# Nanobody variants against phosphoglycerate mutase

The target is the 2,3-diphosphoglycerate-dependent phosphoglycerate mutase from Eubacteriales.

Target sequence: MEKVLCMNKKIYLIRHGKIDIGNEKRYLGITDLSLDHEGIAQAKFLKSYFKQIPIEKIFTSPLTRCLQTTKIICEEKKQIFIPIKEFTEINMGIWENKPISYIKKNFPQAYEDRGGNLGSFIPPEGESFNQLASRVLLAFDSIVDRYARNIMIVAHAGVNRVILSYILGLSIEDIFSIQQPYGCVNELICNDANKKWEYKRLI

Starting nanobody sequence: EVQLVESGGGLVQPGRSLTLSCAASGSTLSGYVVGWYRQAPGKQRELVAAISRRVIVYADSVKGRFTISRDNAKNSIYLQMNSLRPEDTALYYCARIDTLFGSDYYWGQGTQVTVSS

The predicted pose of the binder on its target:
């Protein structure tokens, strides 16, 4: 029974819809922002896309942008979803909600240290990508292992990149090569016979 | 209900090795996230290493020195600790983590590791 549980199952890994961050890029992790109007439209598109696709279990980050995306997707499925704290975005600590330009100007050594050590660098009061990977991958593997049929996970760019880097065998140092636009859908298929993963981005 | 019993702790000199063992009874470790945590005096408990079906993780401070393993036939997990340092001194706990039940942890009593000259 366990081997049948993994075979032919699809995992839909989704990034939440667009949020409004203003005119410049910011470090956003656990800062809890809601979807903007474009983000709501993206979630409604996903609702239509998944209308006829059977999903056994639906998991989401507990942050508002993921909850809103998931609620909209589920409006007509008559299906509950389960918030998973381990899928919360990377905690950027005191860098949260600060413009990248502000960090470059005021903490240039820390900025460069992160660029050279993406996996191990910890912003003050935050966490590293290695720490993110630890909580995310344990939760991901446990969830994949428990359910025989299709599952959905609605999360964040950082969370999704960590999962995809694991799936693709990429180093954490290379996770930003993995594009995760707002509202994207990644399809993952676990081949239980050889423990290989197949991946493609559907949206 | 799962019961967890750690063993293998002790007093060792810096640079030496220890192997911790955790035997489970009453329920299986198979299918669950299981791991080792440690707590030094006056500090919060921290993750050392954890293992699921396909994923193994380590704290950055122990990576390359410690190895977690699982033996499902013996319903046990192990922690091989090499190149021990004084900062590894702590009470080491075995845990089973049930993410489906909202972070319910089942803990052992702990085994003391002391690294001192």

All structures and binding effects described here are predicted by computation rather than measured in a laboratory.

## Candidate 1: L100→G

L100, in the binder's CDR3 loop, rests against target residues R146 and Y147. The predicted effect of L100→G on affinity is beneficial.

Glycine gives up that packing and only grazes the target's I82, P83 and I84, so the contacts do not explain the gain. Extra backbone freedom may suit this version of the loop. The replacement is carried forward.

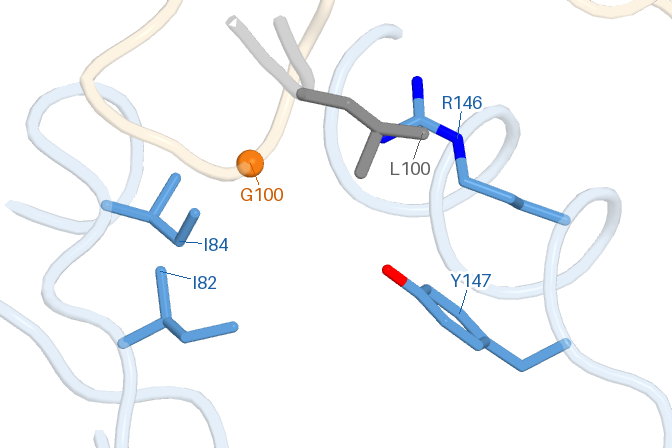
L100→G near target I82, I84, R146 and Y147, with the old side chain in gray, the new residue in orange and target residues in blue. These views use one predicted model apiece and draw its polar contacts as dashes; the text goes by what most predictions agree on, which may be fewer bonds.

## Candidate 2: Y32→K + V33→T

In the binder's CDR1, Y32 brushes target R146, and V33 lies against target L138. Against the best design so far, this pair is predicted to make a better binder.

K32 has no stable contact, while T33 retains L138. Elsewhere, binder F101 gains packing with target I82, and binder V55 loses it with L138. Threonine adds a hydroxyl to a valine-like shape, which may suit a site near target S142, but neither replacement is tested alone. Both are carried forward.

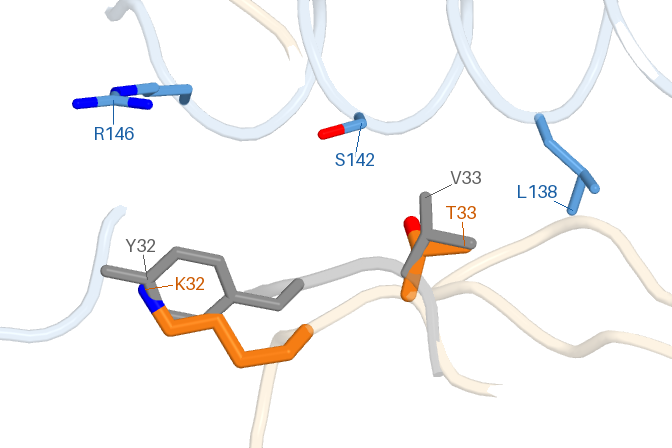
Y32→K + V33→T with target L138, S142 and R146.

## Candidate 3: T99→Y

T99 in CDR3 contacts target I84, A139 and I143 and forms a backbone hydrogen bond with target R146. After T99→Y, the binder is expected to hold the target far more tightly than the best design so far does.

Y99 retains the packing and extends it to target E86, L138 and S142. Its broad ring probably fills this largely nonpolar patch more fully than threonine can. Binder T33 also gains a hydrogen bond to target S142, and binder Y105 settles against target K85, although F101 loses its packing. Y99 is carried forward.

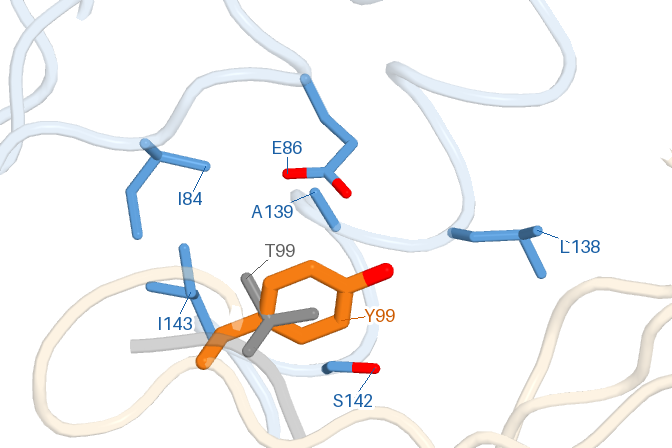
T99→Y among target I84, E86, L138, A139, S142 and I143.

## Candidate 4: T33→W + A50→K

T33 in CDR1 and A50 in CDR2 both sit against target L138. Much weaker binding is computed for this pair.

No reliable bound arrangement emerges, so the new contacts are unknown. A bulky ring and a long, charged side chain plausibly crowd a leucine that small residues accommodate, but either could be responsible. Neither is kept.

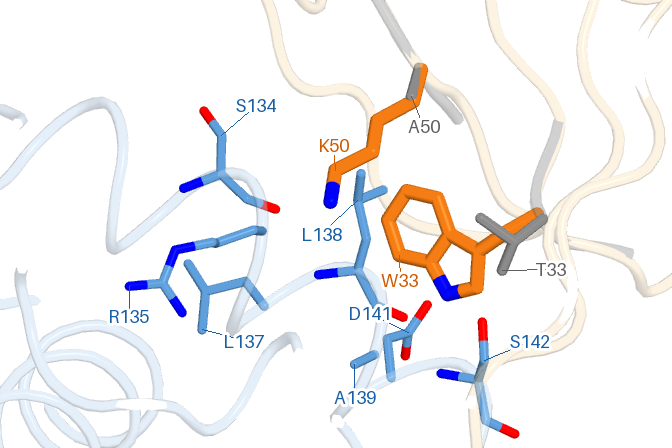
T33→W + A50→K, superimposed on the earlier design's pose, near target S134, L138, D141 and S142.

## Candidate 5: T33→I

Binder T33 touches target L138 and hydrogen-bonds to target S142. Compared with the best design so far, T33→I is predicted to leave a much poorer binder.

Isoleucine touches both residues but cannot form the hydrogen bond. Binder Y99 loses its packing with L138, while binder S103 gains a hydrogen bond to the backbone of target K85. The likely difficulty is that a larger, wholly nonpolar side chain disturbs the fit around L138. T33 stays.

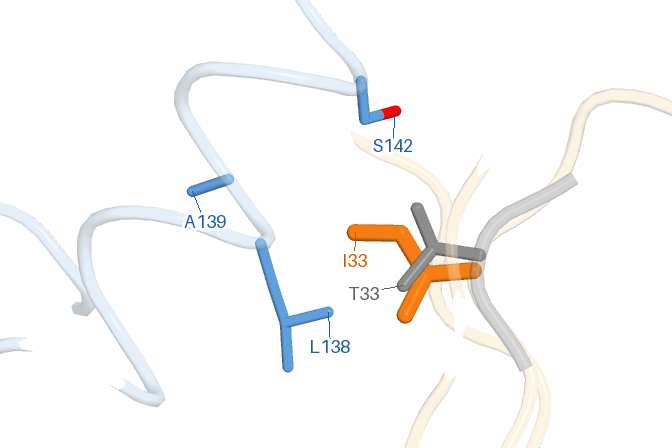
T33→I beside target L138, A139 and S142.

## Candidate 6: V55→F + Y105→Q

V55 in CDR2 nestles against target L137, D141 and Y166. Y105 in CDR3 lies along target K85 and E86, hydrogen-bonding to the latter. After both replacements, the modelled binder holds on far more loosely than the best design so far.

F55 keeps valine's partners, but Q105 makes no lasting contact. Binder T33 loses its bond to target S142, and the binder's framework residue D60 parts from target N130. Removing the tyrosine may be costly, or the larger F55 may shift the binder; the pair cannot separate these causes. Both are discarded.

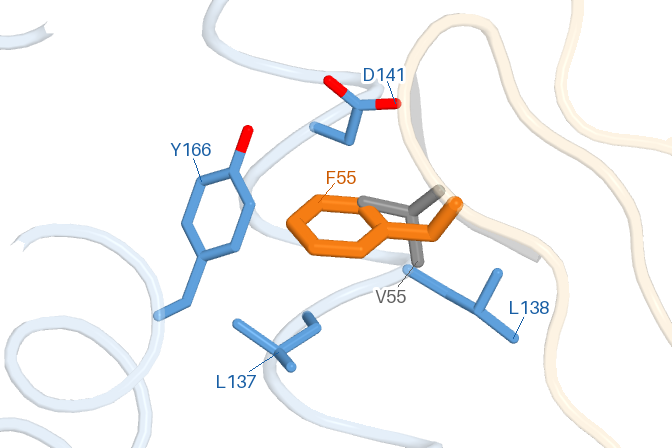
V55→F with target L137, L138, D141 and Y166.

## Candidate 7: G31→A + R54→Y

G31 in CDR1 just reaches target D145. R54 in CDR2 meets target D141 through packing, a salt bridge and a backbone hydrogen bond. Essentially no effect on affinity is expected from this pair.

A31 remains a marginal contact. Y54 loses the salt bridge, keeps the other interactions with D141 and adds packing with target K195, which may compensate. Neither replacement is adopted.

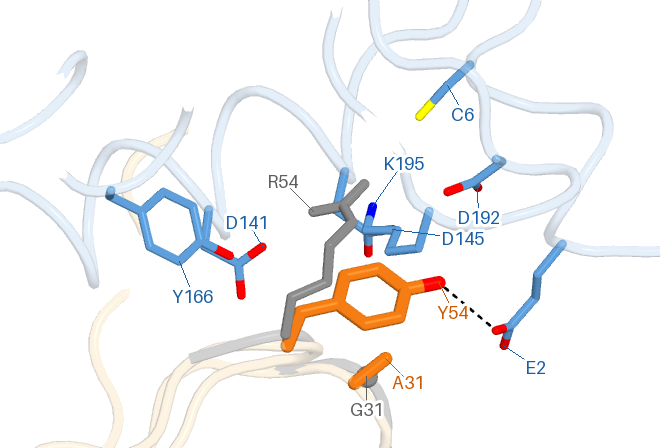
G31→A + R54→Y near target D141, D145, Y166 and K195.

## Candidate 8: F101→Y

F101 in CDR3 now only skims target I82 and R146. Against the best design so far, F101→Y is predicted to leave binding about the same.

Y101 brushes those residues and target K57, so its hydroxyl probably finds no firm partner. Binder T33 loses its bond to target S142 without evident cost, suggesting that this bond alone is not decisive. F101 stays.

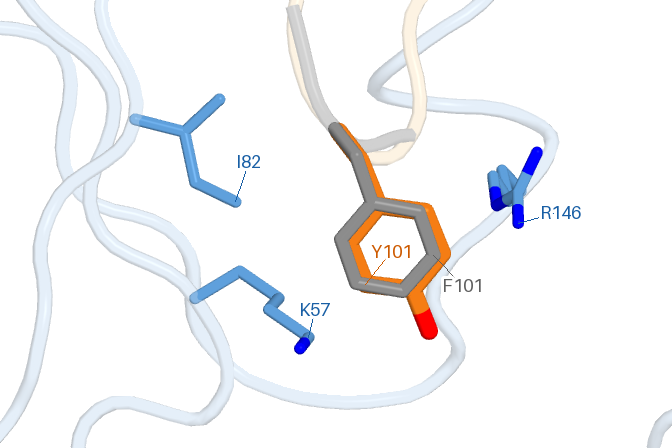
F101→Y with target K57, I82 and R146.

## Candidate 9: G100→L

G100 in CDR3 lightly touches target F59, I82, R146 and Y147. With the starting leucine restored, the binder is expected to hold on about as tightly as the best design so far.

L100 leans on R146, and binder S103 gains a hydrogen bond to the backbone of target K85. Glycine's earlier advantage thus seems to depend on its surroundings, which now include K32, T33 and Y99 in the binder. G100 is retained.

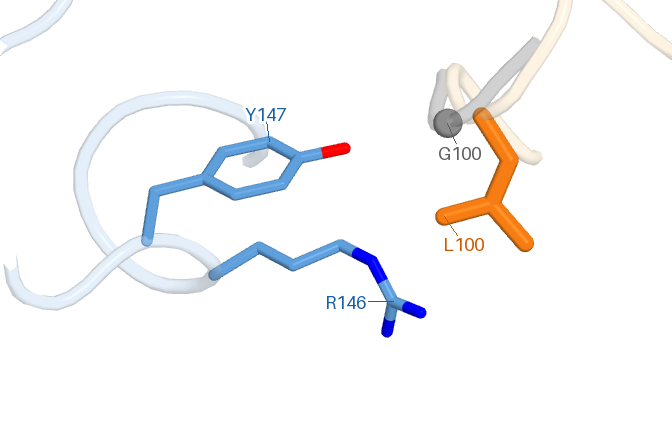
G100→L beside target R146 and Y147.

## Candidate 10: D104→R

D104 in CDR3 has no persistent contact with the target. Binding is computed to be essentially unaltered by D104→R.

Arginine finds no partner either, which probably explains why even a charge reversal is tolerated. D104 stays.

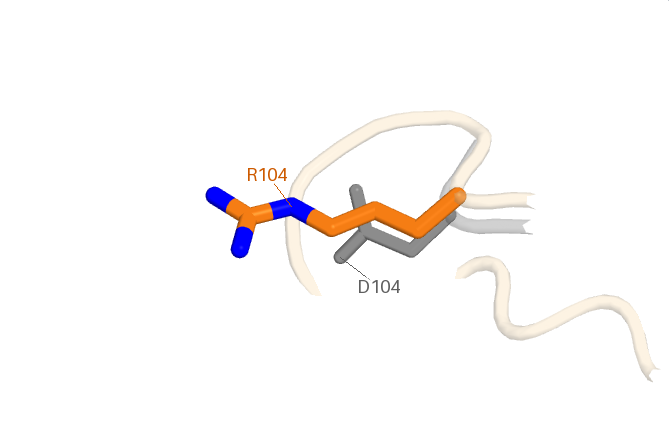
D104→R, with no target residue near enough to show.

## Candidate 11: V57→H + Y99→F

V57 in CDR2 contacts target S134 and L138, while Y99 in CDR3 covers target I84, E86, L138, A139, S142 and I143. The predicted effect of this pair on affinity is strongly detrimental.

H57 lies against target A133 and S134, and F99 keeps all of tyrosine's partners except L138. Binder T33 loses its bond to S142, while binder S103 gains one to the backbone of target K85. Both replaced positions lose L138, a plausible cause, although the effects of the polar histidine and the missing hydroxyl cannot be separated. Neither replacement is kept.

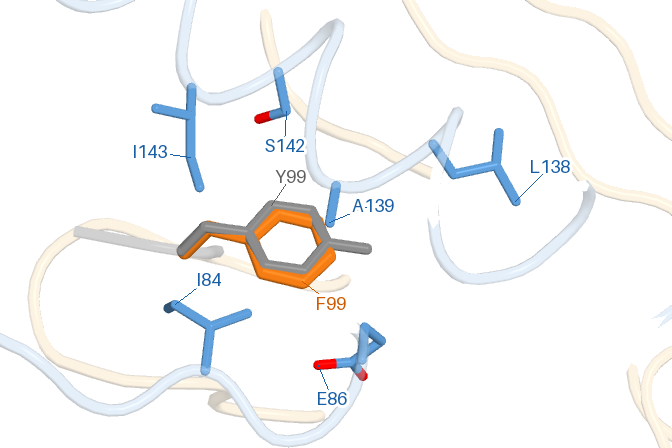
Y99→F among target I84, E86, L138, A139, S142 and I143.

## Candidate 12: R54→Y

Binder R54, which forms a salt bridge with target D141, is now replaced alone. Relative to the best design so far, R54→Y is predicted to give a comparable binder.

Y54 again keeps the backbone hydrogen bond and packing with D141 and reaches target K195, while binder T33 loses its bond to target S142. The positive charge appears dispensable here. The replacement is not adopted.

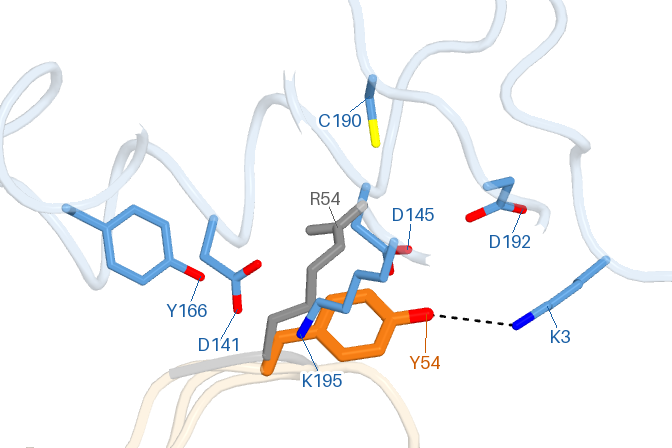
R54→Y near target D141, D145, Y166 and K195.

## Candidate 13: R54→N

The same CDR2 arginine, paired with target D141, becomes a short, neutral amide. After R54→N, the modelled binder grips the target about as tightly as the best design so far.

N54 preserves the backbone bond and packing and adds hydrogen bonds to target D141 and K195. Since arginine, tyrosine and asparagine fare alike, their shared contacts probably matter more than side-chain identity. R54 stays.

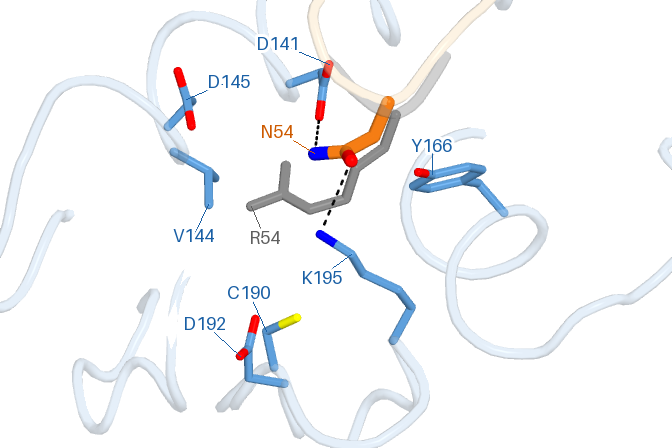
R54→N near target D141, V144, D145 and K195.

## Candidate 14: G100→A

Binder G100, in glancing contact with target F59, I82, R146 and Y147, gains a methyl group. The computed result is roughly unaltered binding.

Like leucine, alanine rests on R146, and binder S103 bonds to the backbone of target K85. In this loop, the position apparently accepts several sizes. G100 is retained.

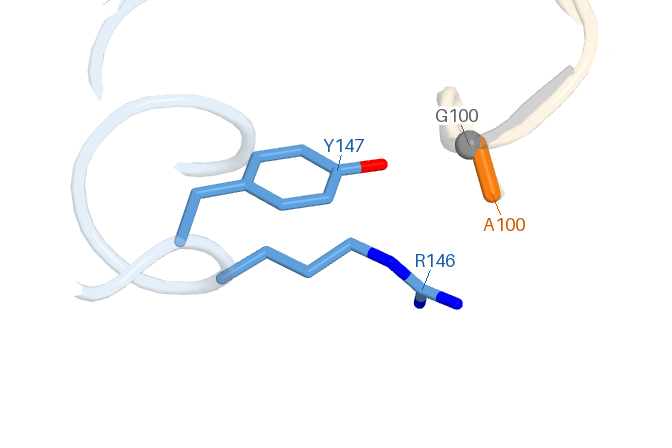
G100→A beside target R146 and Y147.

## Candidate 15: G102→L

G102 in CDR3 grazes target I82, P83 and I84. No appreciable effect on affinity is expected from G102→L.

L102 has no stable partner. Binder Y99 loses packing with target I84 and I143 but gains a backbone bond to target R146. Binder F101 meets P83, and binder T33 loses its bond to target S142. These gains and losses may cancel. G102 stays.

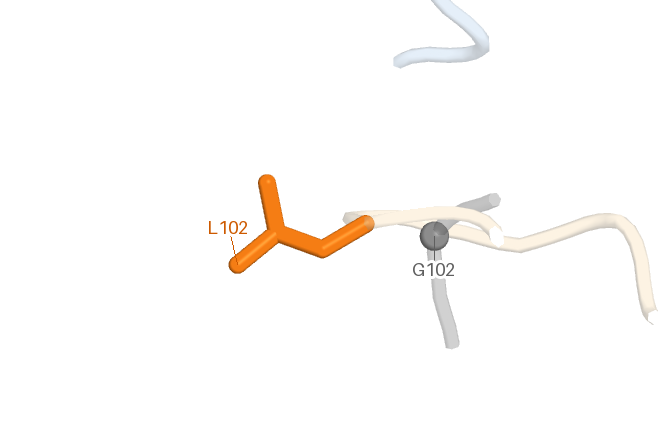
G102→L, with the old binder superimposed on the new pose and no target residue near enough to show.

## The final design

The best design overall is candidate 3, which carries Y32→K + V33→T + T99→Y + L100→G and is predicted to bind far better than the starting nanobody.

Final sequence: EVQLVESGGGLVQPGRSLTLSCAASGSTLSGKTVGWYRQAPGKQRELVAAISRRVIVYADSVKGRFTISRDNAKNSIYLQMNSLRPEDTALYYCARIDYGFGSDYYWGQGTQVTVSS

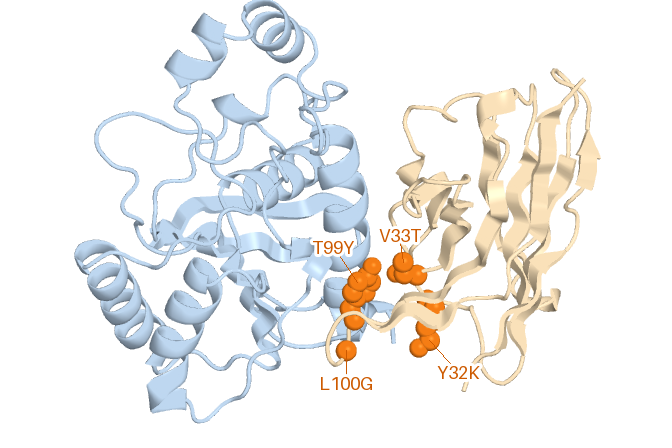
The whole final complex, with the target in pale blue, the binder in pale orange and side chains that differ from the start as orange spheres.

## What this target wants from a binder

The predictions favor a close fit to the target's helical surface around L138. The clearest preference is for tyrosine at binder position 99, spanning target I84 and E86 and the patch from L138 to I143. Beside it, they favor a small, polar threonine at binder position 33, with compact A50 and V57 completing the packing around L138.

In the favored design, binder V55 adds nonpolar packing, S52 and the backbone of R53 and R54 hydrogen-bond to target D141, and R53 pairs with target D145. Binder S103 and Y105 offer hydroxyls to target E86, and binder D60 bonds to target N130. The individual contributions of these contacts remain uncertain.

The predictions argue against isoleucine at binder position 33 and against the pairs T33→W + A50→K, V55→F + Y105→Q and V57→H + Y99→F. Binder positions 31, 54, 100, 101, 102 and 104 tolerate the replacements tried in the final design, but none of those replacements brings a predicted gain.